Interviewer: The target is a DUF1579 domain-containing protein from bacteria, and the binder is a nanobody.
Target sequence: MSTHARFGFRAAVCFLVLGGLMPSWAQSAPCDQPEARQFDFWAGKWDVYEKGEQVGFNHISIIQGGCTLLEEYHGVKGPFEGKSFNYYDPSDTSWHQVWVDNSGTRLHLVGGFDGERMVMSGSRLSKGAAVIDRIAWTPHPDGTVRQVWDYSRDEGKTFTIVFDGLYRPHPDGSD
Starting nanobody: QVQLVESGGGLVQPGRSLRLSCAASGYTFIFLSFAWYRQAPGKQRELVASINLNGIENYADSVKGRFTISRDNGKNTVYLQMNSLKPEDTAVYYCNVMWFDYWGQGTQVTVSS

Modelled complex:
Amino acid sequence: MSTHARFGFRAAVCFLVLGGLMPSWAQSAPCDQPEARQFDFWAGKWDVYEKGEQVGFNHISIIQGGCTLLEEYHGVKGPFEGKSFNYYDPSDTSWHQVWVDNSGTRLHLVGGFDGERMVMSGSRLSKGAAVIDRIAWTPHPDGTVRQVWDYSRDEGKTFTIVFDGLYRPHPDGSD
Amino acid sequence: QVQLVESGGGLVQPGRSLRLSCAASGYTFIFLSFAWYRQAPGKQRELVASINLNGIENYADSVKGRFTISRDNGKNTVYLQMNSLKPEDTAVYYCNVMWFDYWGQGTQVTVSS
Repeated sequence: MSTHARFGFRAAVCFLVLGGLMPSWAQSAPCDQPEARQFDFWAGKWDVYEKGEQVGFNHISIIQGGCTLLEEYHGVKGPFEGKSFNYYDPSDTSWHQVWVDNSGTRLHLVGGFDGERMVMSGSRLSKGAAVIDRIAWTPHPDGTVRQVWDYSRDEGKTFTIVFDGLYRPHPDGSD
Repeated sequence: QVQLVESGGGLVQPGRSLRLSCAASGYTFIFLSFAWYRQAPGKQRELVASINLNGIENYADSVKGRFTISRDNGKNTVYLQMNSLKPEDTAVYYCNVMWFDYWGQGTQVTVSS
């Protein structure tokens, strides 16, 4: 009886450890852990809607060999634009987003995938008052993504929705 | 539906003051990031003042020291206090929720002697 035999190896792998070294195929490439794929549902070109009205465009691309999701957001008619880097960090077992935009806003969110949705949160100051932002991304079977952003001014006791939006796949731009 | 309605514009003499208001409906706390823009005839729309999520205020050089952006979360309203008005401030003024590209219809400000 050995729990190690059931977890450690397929039968063929046991013979590859002759000489005291693990086989090279047992080593992983950076960012290939399953958790690093948990946000891939957000990759794509999107038309972003709230309450039936388009509010922006968002392009999320997987870059750096799968280590990073790059978000590039812009408004429909106005000059607003922002970007974020999104990545899984195995050292703290969390997902991170760093957002910057042309109003000078900086956000850092931390969280993870709960089996149904990605949820991240972070604290910021606004005119000296503490605010907690929380954002949840939910993939839908029809290929859309729902994004809900709420915030708390009472240390997480209550939250108020700021944005409840739907990402629809952008029609092929060449059409 | 989100609606932004500007008010408080008008015709005033140089050196006088106006206070613009932007009342919002259909949103709670939509003023996390907010801007005032203006557009004079034949010119591009330009940023006048903004406040971002971190509470940092920004002002165009032409209005620094004369204009002040503020908000009243209890009334779901943001303001632009415009002091020492000049003929060059003549424009249609728009409020804007920056992140979600929501705009009001505008209010005219005319500064003329």
Every structure and every verdict on binding here is computed from a modelled interface, not measured. The first substitution is Y27R, in CDR1. What does Y27 do beforehand?

Designer: Counting sequentially along each chain, the binder's Y27 hydrogen-bonds to target E50 and packs against E50 and V162. With R27, the modelled interaction is about as strong as before, so the starting design remains the running best. R27 forms a salt bridge with E50 and packs on I161 and V162, but it also sits near K51. Attraction to one charge and repulsion from the other probably offset each other.

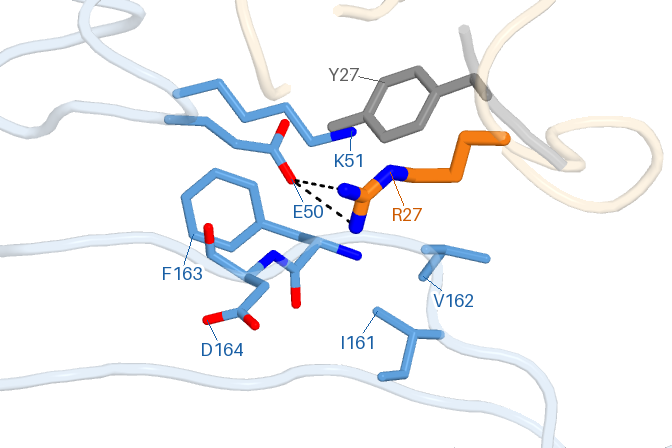
Y27R in close-up, with the old side chain gray, the new one orange, and target residues E50, K51, I161, V162, F163 and D164 blue. In every panel, a dashed line is a polar contact in that particular model; a bond that most other predictions lack is treated as absent in the text.

Interviewer: Next is F31I + L53M, in CDR1 and CDR2.

Designer: F31 has no steady target contact. L53 is busy: its backbone hydrogen-bonds to T105, R124 and S126, while its side chain packs on T105, L107, R124 and W149. The modelled interaction gets stronger, and the pair is carried forward. I31 now packs on Y151, and M53 keeps all of L53's contacts. Isoleucine's nonpolar contact with Y151 may help, but the two substitutions can't be separated.

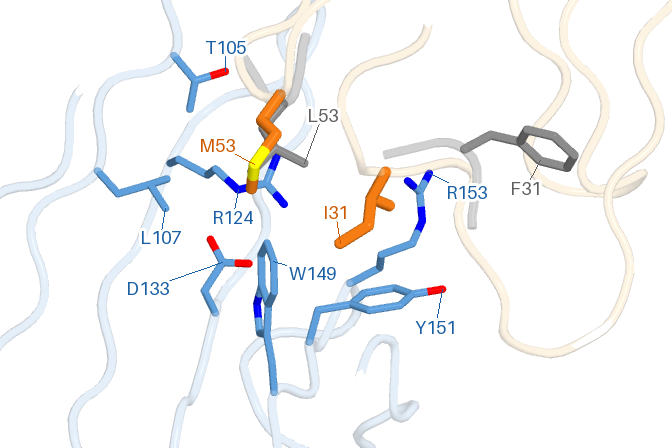
F31I and L53M in close-up, with target residues T105, L107, R124, D133, W149, Y151 and R153.

Interviewer: On that design, the next round is S33T + G55D + D101S, one substitution in each CDR.

Designer: S33 hydrogen-bonds to S103 and T105, and G55 only brushes S126 and K127. D101's side chain bonds to the backbone of K77 and G78 and packs on K77. Together, the three leave the modelled strength roughly level, and the running best stands. T33 keeps both bonds, D55 reaches the backbone of K127, and S101 keeps K77 but loses G78. Elsewhere, binder E57 loses its salt bridge with K127, so gains and losses may simply cancel.

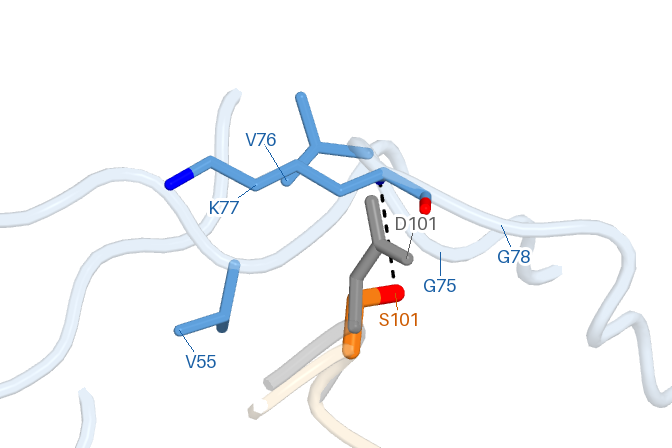
D101S in close-up, with target residues V55, G75, V76, K77 and G78.

Interviewer: Now D101S alone, in CDR3.

Designer: The starting point is the same: D101 bonded to the backbone of K77 and G78. By itself, the serine makes the modelled interaction weaker, and it is not kept. S101 still packs on G75 and K77 and bonds to the backbone of V76, so the contacts don't account for the drop. One possibility is the loss of a negative charge beside K77.

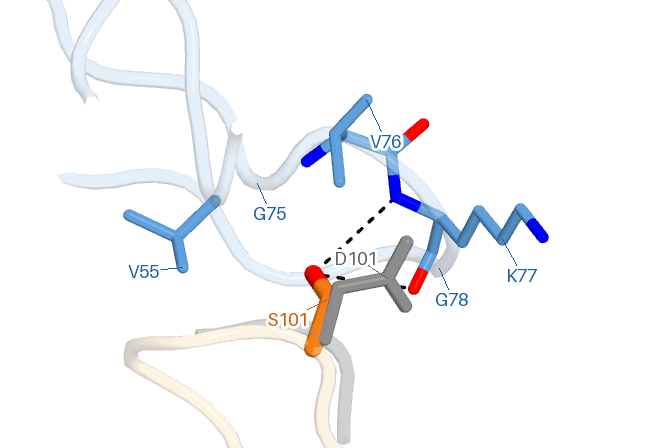
D101S as a single substitution, with target residues V55, G75, V76, K77 and G78.

Interviewer: And I30S + D101S, adding a CDR1 change to that serine?

Designer: I30 has no steady contact with the target, and D101 has the role just described. The modelled interaction gets much weaker, and the running best is unchanged. The model no longer settles on a trustworthy placement, so there are no new contacts to read. Compared with D101S alone, adding I30S makes matters worse, though nothing in I30's contacts explains why.

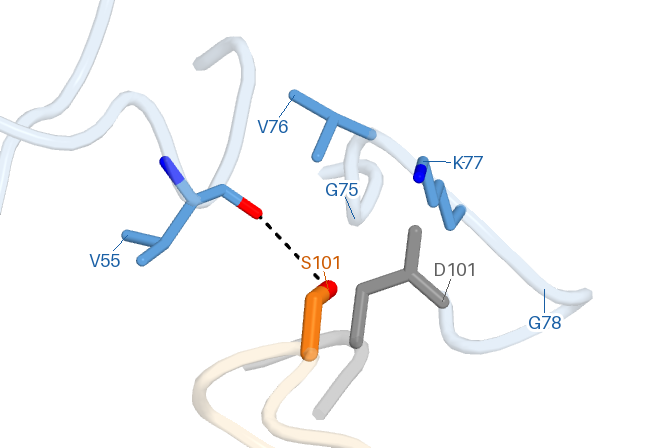
D101S from the I30S + D101S round, with target residues V55, G75, V76, K77 and G78.

Interviewer: Then M53L + W99Y, in CDR2 and CDR3.

Designer: M53 has the contacts inherited from L53. The binder's W99 makes a backbone hydrogen bond to Y73 and packs on the target's F80, W99 and W149. With both replaced, the predicted interaction weakens greatly, and the pair is dropped. Again no reliable pose emerges. Tyrosine's polar hydroxyl may suit that largely aromatic pocket poorly, but the round doesn't isolate it.

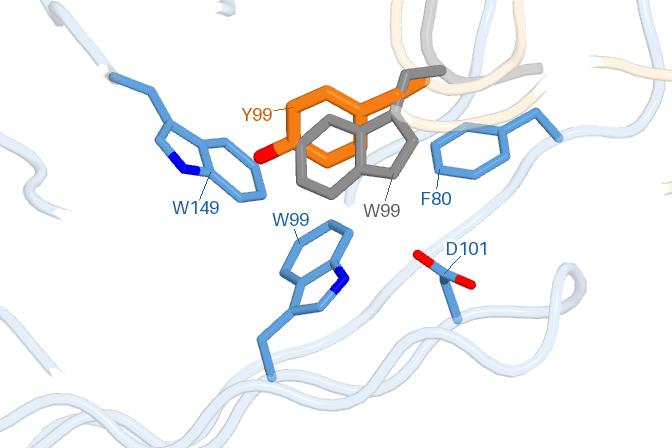
W99Y in close-up, with target residues F80, W99, D101 and W149.

Interviewer: Next, I31L + N52Y + N54R, one in CDR1 and two in CDR2.

Designer: I31 packs on Y151. N52's side chain bonds to the backbone of S103 and G104 and packs on S103 and T105, while N54's bonds to the backbone of R106. The modelled interaction becomes far weaker, so the running best holds. The binding pose is lost. Tyrosine and arginine are both much larger than asparagine and may crowd these spots, though any of the three could be responsible.

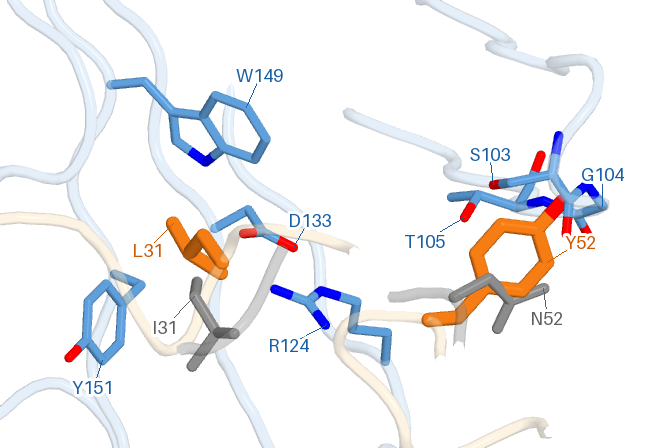
N52Y and I31L laid onto the earlier design's pose, with target residues S103, G104, T105, R124, D133, W149 and Y151.

Interviewer: What about Y27I + N52S + E57D, again across CDR1 and CDR2?

Designer: Y27 now packs on E50, K51, I161 and V162. N52 holds the backbone of S103 and G104, and E57 forms a salt bridge with K127. This combination also makes the modelled interaction much weaker and is set aside, with no dependable placement. Serine and aspartate are shorter than the residues they replace, so they may not reach their partners as well.

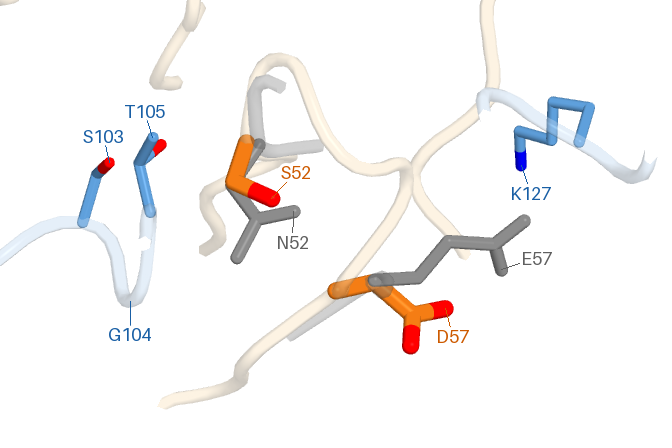
N52S and E57D in close-up, with target residues S103, G104, T105 and K127.

Interviewer: A single substitution now: G55R, in CDR2.

Designer: G55 makes only slight contact with S126 and K127. Arginine there weakens the modelled interaction severely, and the running best remains. No convincing pose survives. Since nothing else changed, the loss belongs to G55R. The likely reason is a bulky positive side chain arriving next to the positive K127.

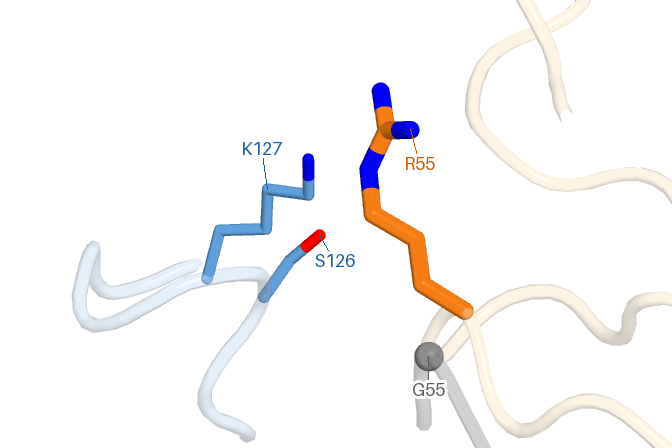
G55R in close-up, with target residues S126 and K127.

Interviewer: Next comes N54F + G55N + F100Y, in CDR2 and CDR3.

Designer: N54 bonds to the backbone of R106, G55 lies lightly against S126 and K127, and F100 packs on V55 and F163. The modelled interaction is much weaker with all three, and none is carried forward. The complex has no well-defined arrangement. Phenylalanine's side chain can't replace N54's hydrogen bond, which may contribute, but the blame can't be divided.

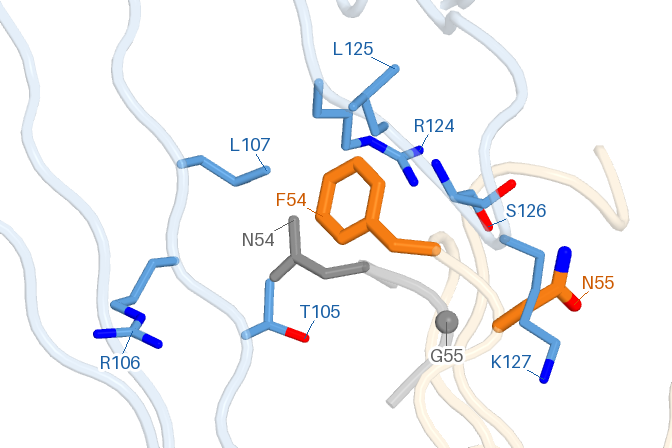
N54F and G55N laid onto the earlier design's pose, with target residues T105, R106, L107, R124, L125, S126 and K127.

Interviewer: The next round is I30S + W99M + D101S, in CDR1 and CDR3.

Designer: I30 still lacks a steady contact, W99 packs among F80, W99 and W149 of the target, and D101 holds the backbone of K77 and G78. This time the modelled interaction gets stronger, and all three join the running best. M99 keeps the backbone bond to Y73 and the aromatic packing, adding Y73 itself. S101 bonds to the backbone of V76 and K77. I30S + D101S was tried without W99M and lost the pose, so methionine makes the difference in that setting, perhaps because its flexible, nonpolar chain suits the aromatic pocket.

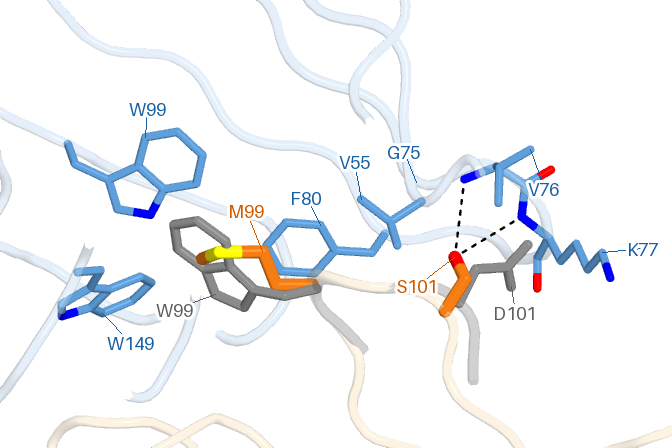
W99M and D101S in close-up, with target residues V55, G75, V76, K77, F80, W99 and W149.

Interviewer: On the updated design, Y27R + F29E + M53L?

Designer: Y27 packs on E50, K51, I161 and V162, F29 just grazes V162, and M53 sits among T105, L107, R124 and W149. The modelled interaction drops sharply, and the round leaves the running best alone. No clear pose remains. Glutamate would put a charge beside nonpolar V162, a plausible but unisolated cause.

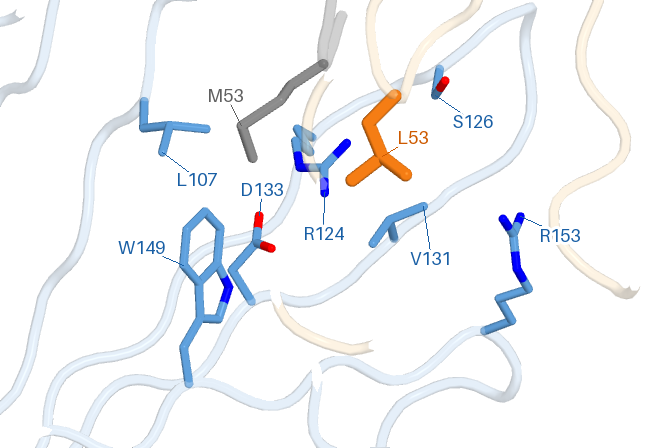
M53L laid onto the earlier design's pose, with target residues L107, R124, S126, V131, D133, W149 and R153.

Interviewer: Then I31V + N54L + M99E, one in each CDR.

Designer: I31 packs on Y151 and V162 and makes a backbone bond to R124. N54 holds the backbone of R106, and M99 fills the aromatic pocket. Much weaker is the prediction here, and the substitutions are discarded along with the lost pose. A charged glutamate among F80, W99 and W149 is a likely contributor, though not a proven one.

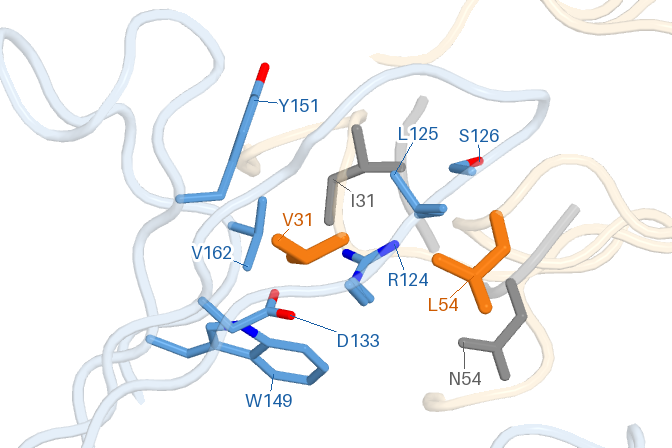
N54L and I31V laid onto the earlier design's pose, with target residues R124, L125, S126, D133, W149, Y151 and V162.

Interviewer: And N54L + M99P, in CDR2 and CDR3?

Designer: The old contacts are the same: N54 to the backbone of R106, M99 in its pocket. The modelled interaction again becomes far weaker, with no stable answer for the pose, and the running best stays. Leucine's side chain can't make N54's hydrogen bond, which may matter, but proline's share is unknown.

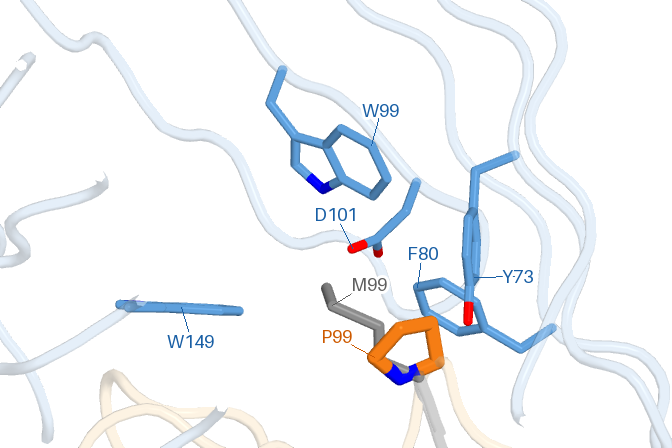
M99P laid onto the earlier design's pose, with target residues Y73, F80, W99, D101 and W149.

Interviewer: Now F29P alone, in CDR1.

Designer: F29 only skims V162. Proline makes the modelled interaction stronger, and it becomes part of the running best. P29 packs on both Y151 and V162, while neighboring T28 gives up its contact with Y151. A compact nonpolar side chain seems to fit this patch well.

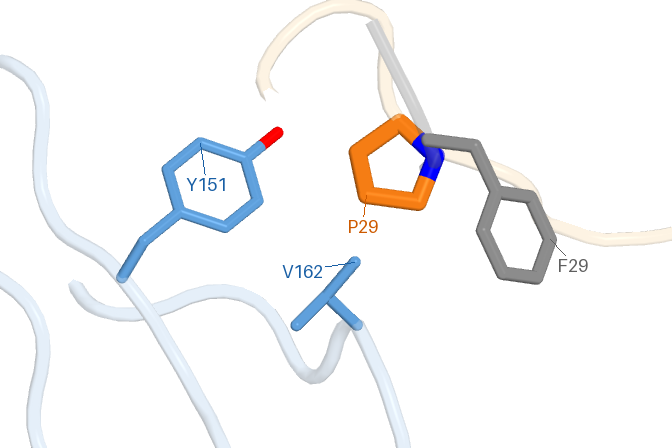
F29P in close-up, with target residues Y151 and V162.

Interviewer: Which design is best overall?

Designer: This one, carrying F29P + I30S + F31I + L53M + W99M + D101S. Its modelled interaction is far stronger than the starting design's.
Final nanobody: QVQLVESGGGLVQPGRSLRLSCAASGYTPSILSFAWYRQAPGKQRELVASINMNGIENYADSVKGRFTISRDNGKNTVYLQMNSLKPEDTAVYYCNVMMFSYWGQGTQVTVSS

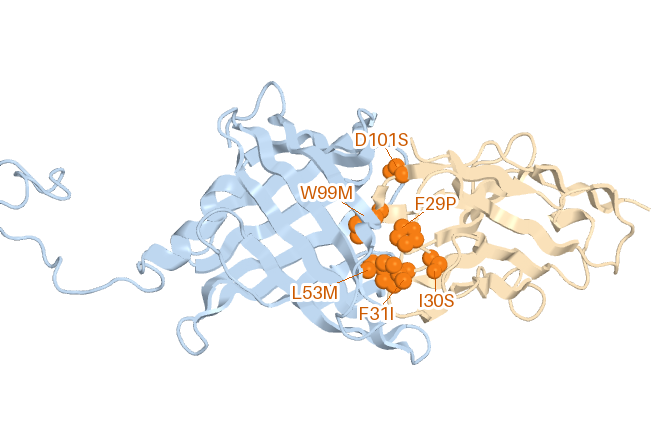
The whole final complex, with the target pale blue, the binder pale orange, and the side chains that differ from the start shown as orange spheres.

Interviewer: So what does this target want from a binder?

Designer: The predictions favor nonpolar side chains in two places. In CDR3, M99 packs among Y73, F80, W99 and W149, with F100 against V55, W149 and F163. In CDR1 and CDR2, P29 and I31 meet Y151, while M53 covers T105, L107, R124 and W149. Leucine at 53 served the starting design, but both rounds returning to it failed in company.

Around these, they favor small or medium polar groups that reach the target's backbone: N52 to S103 and G104, N54 to R106, S101 to V76 and K77. Every replacement tried at 52 or 54 lost the pose, always alongside other changes. S101 helps only in the round that includes W99M. Opposite charge also has a place, as with E57 and K127.

The clearest thing to avoid is arginine at 55, near K127. More tentatively, avoid charge at 29 or 99, since glutamate failed at each only in combination.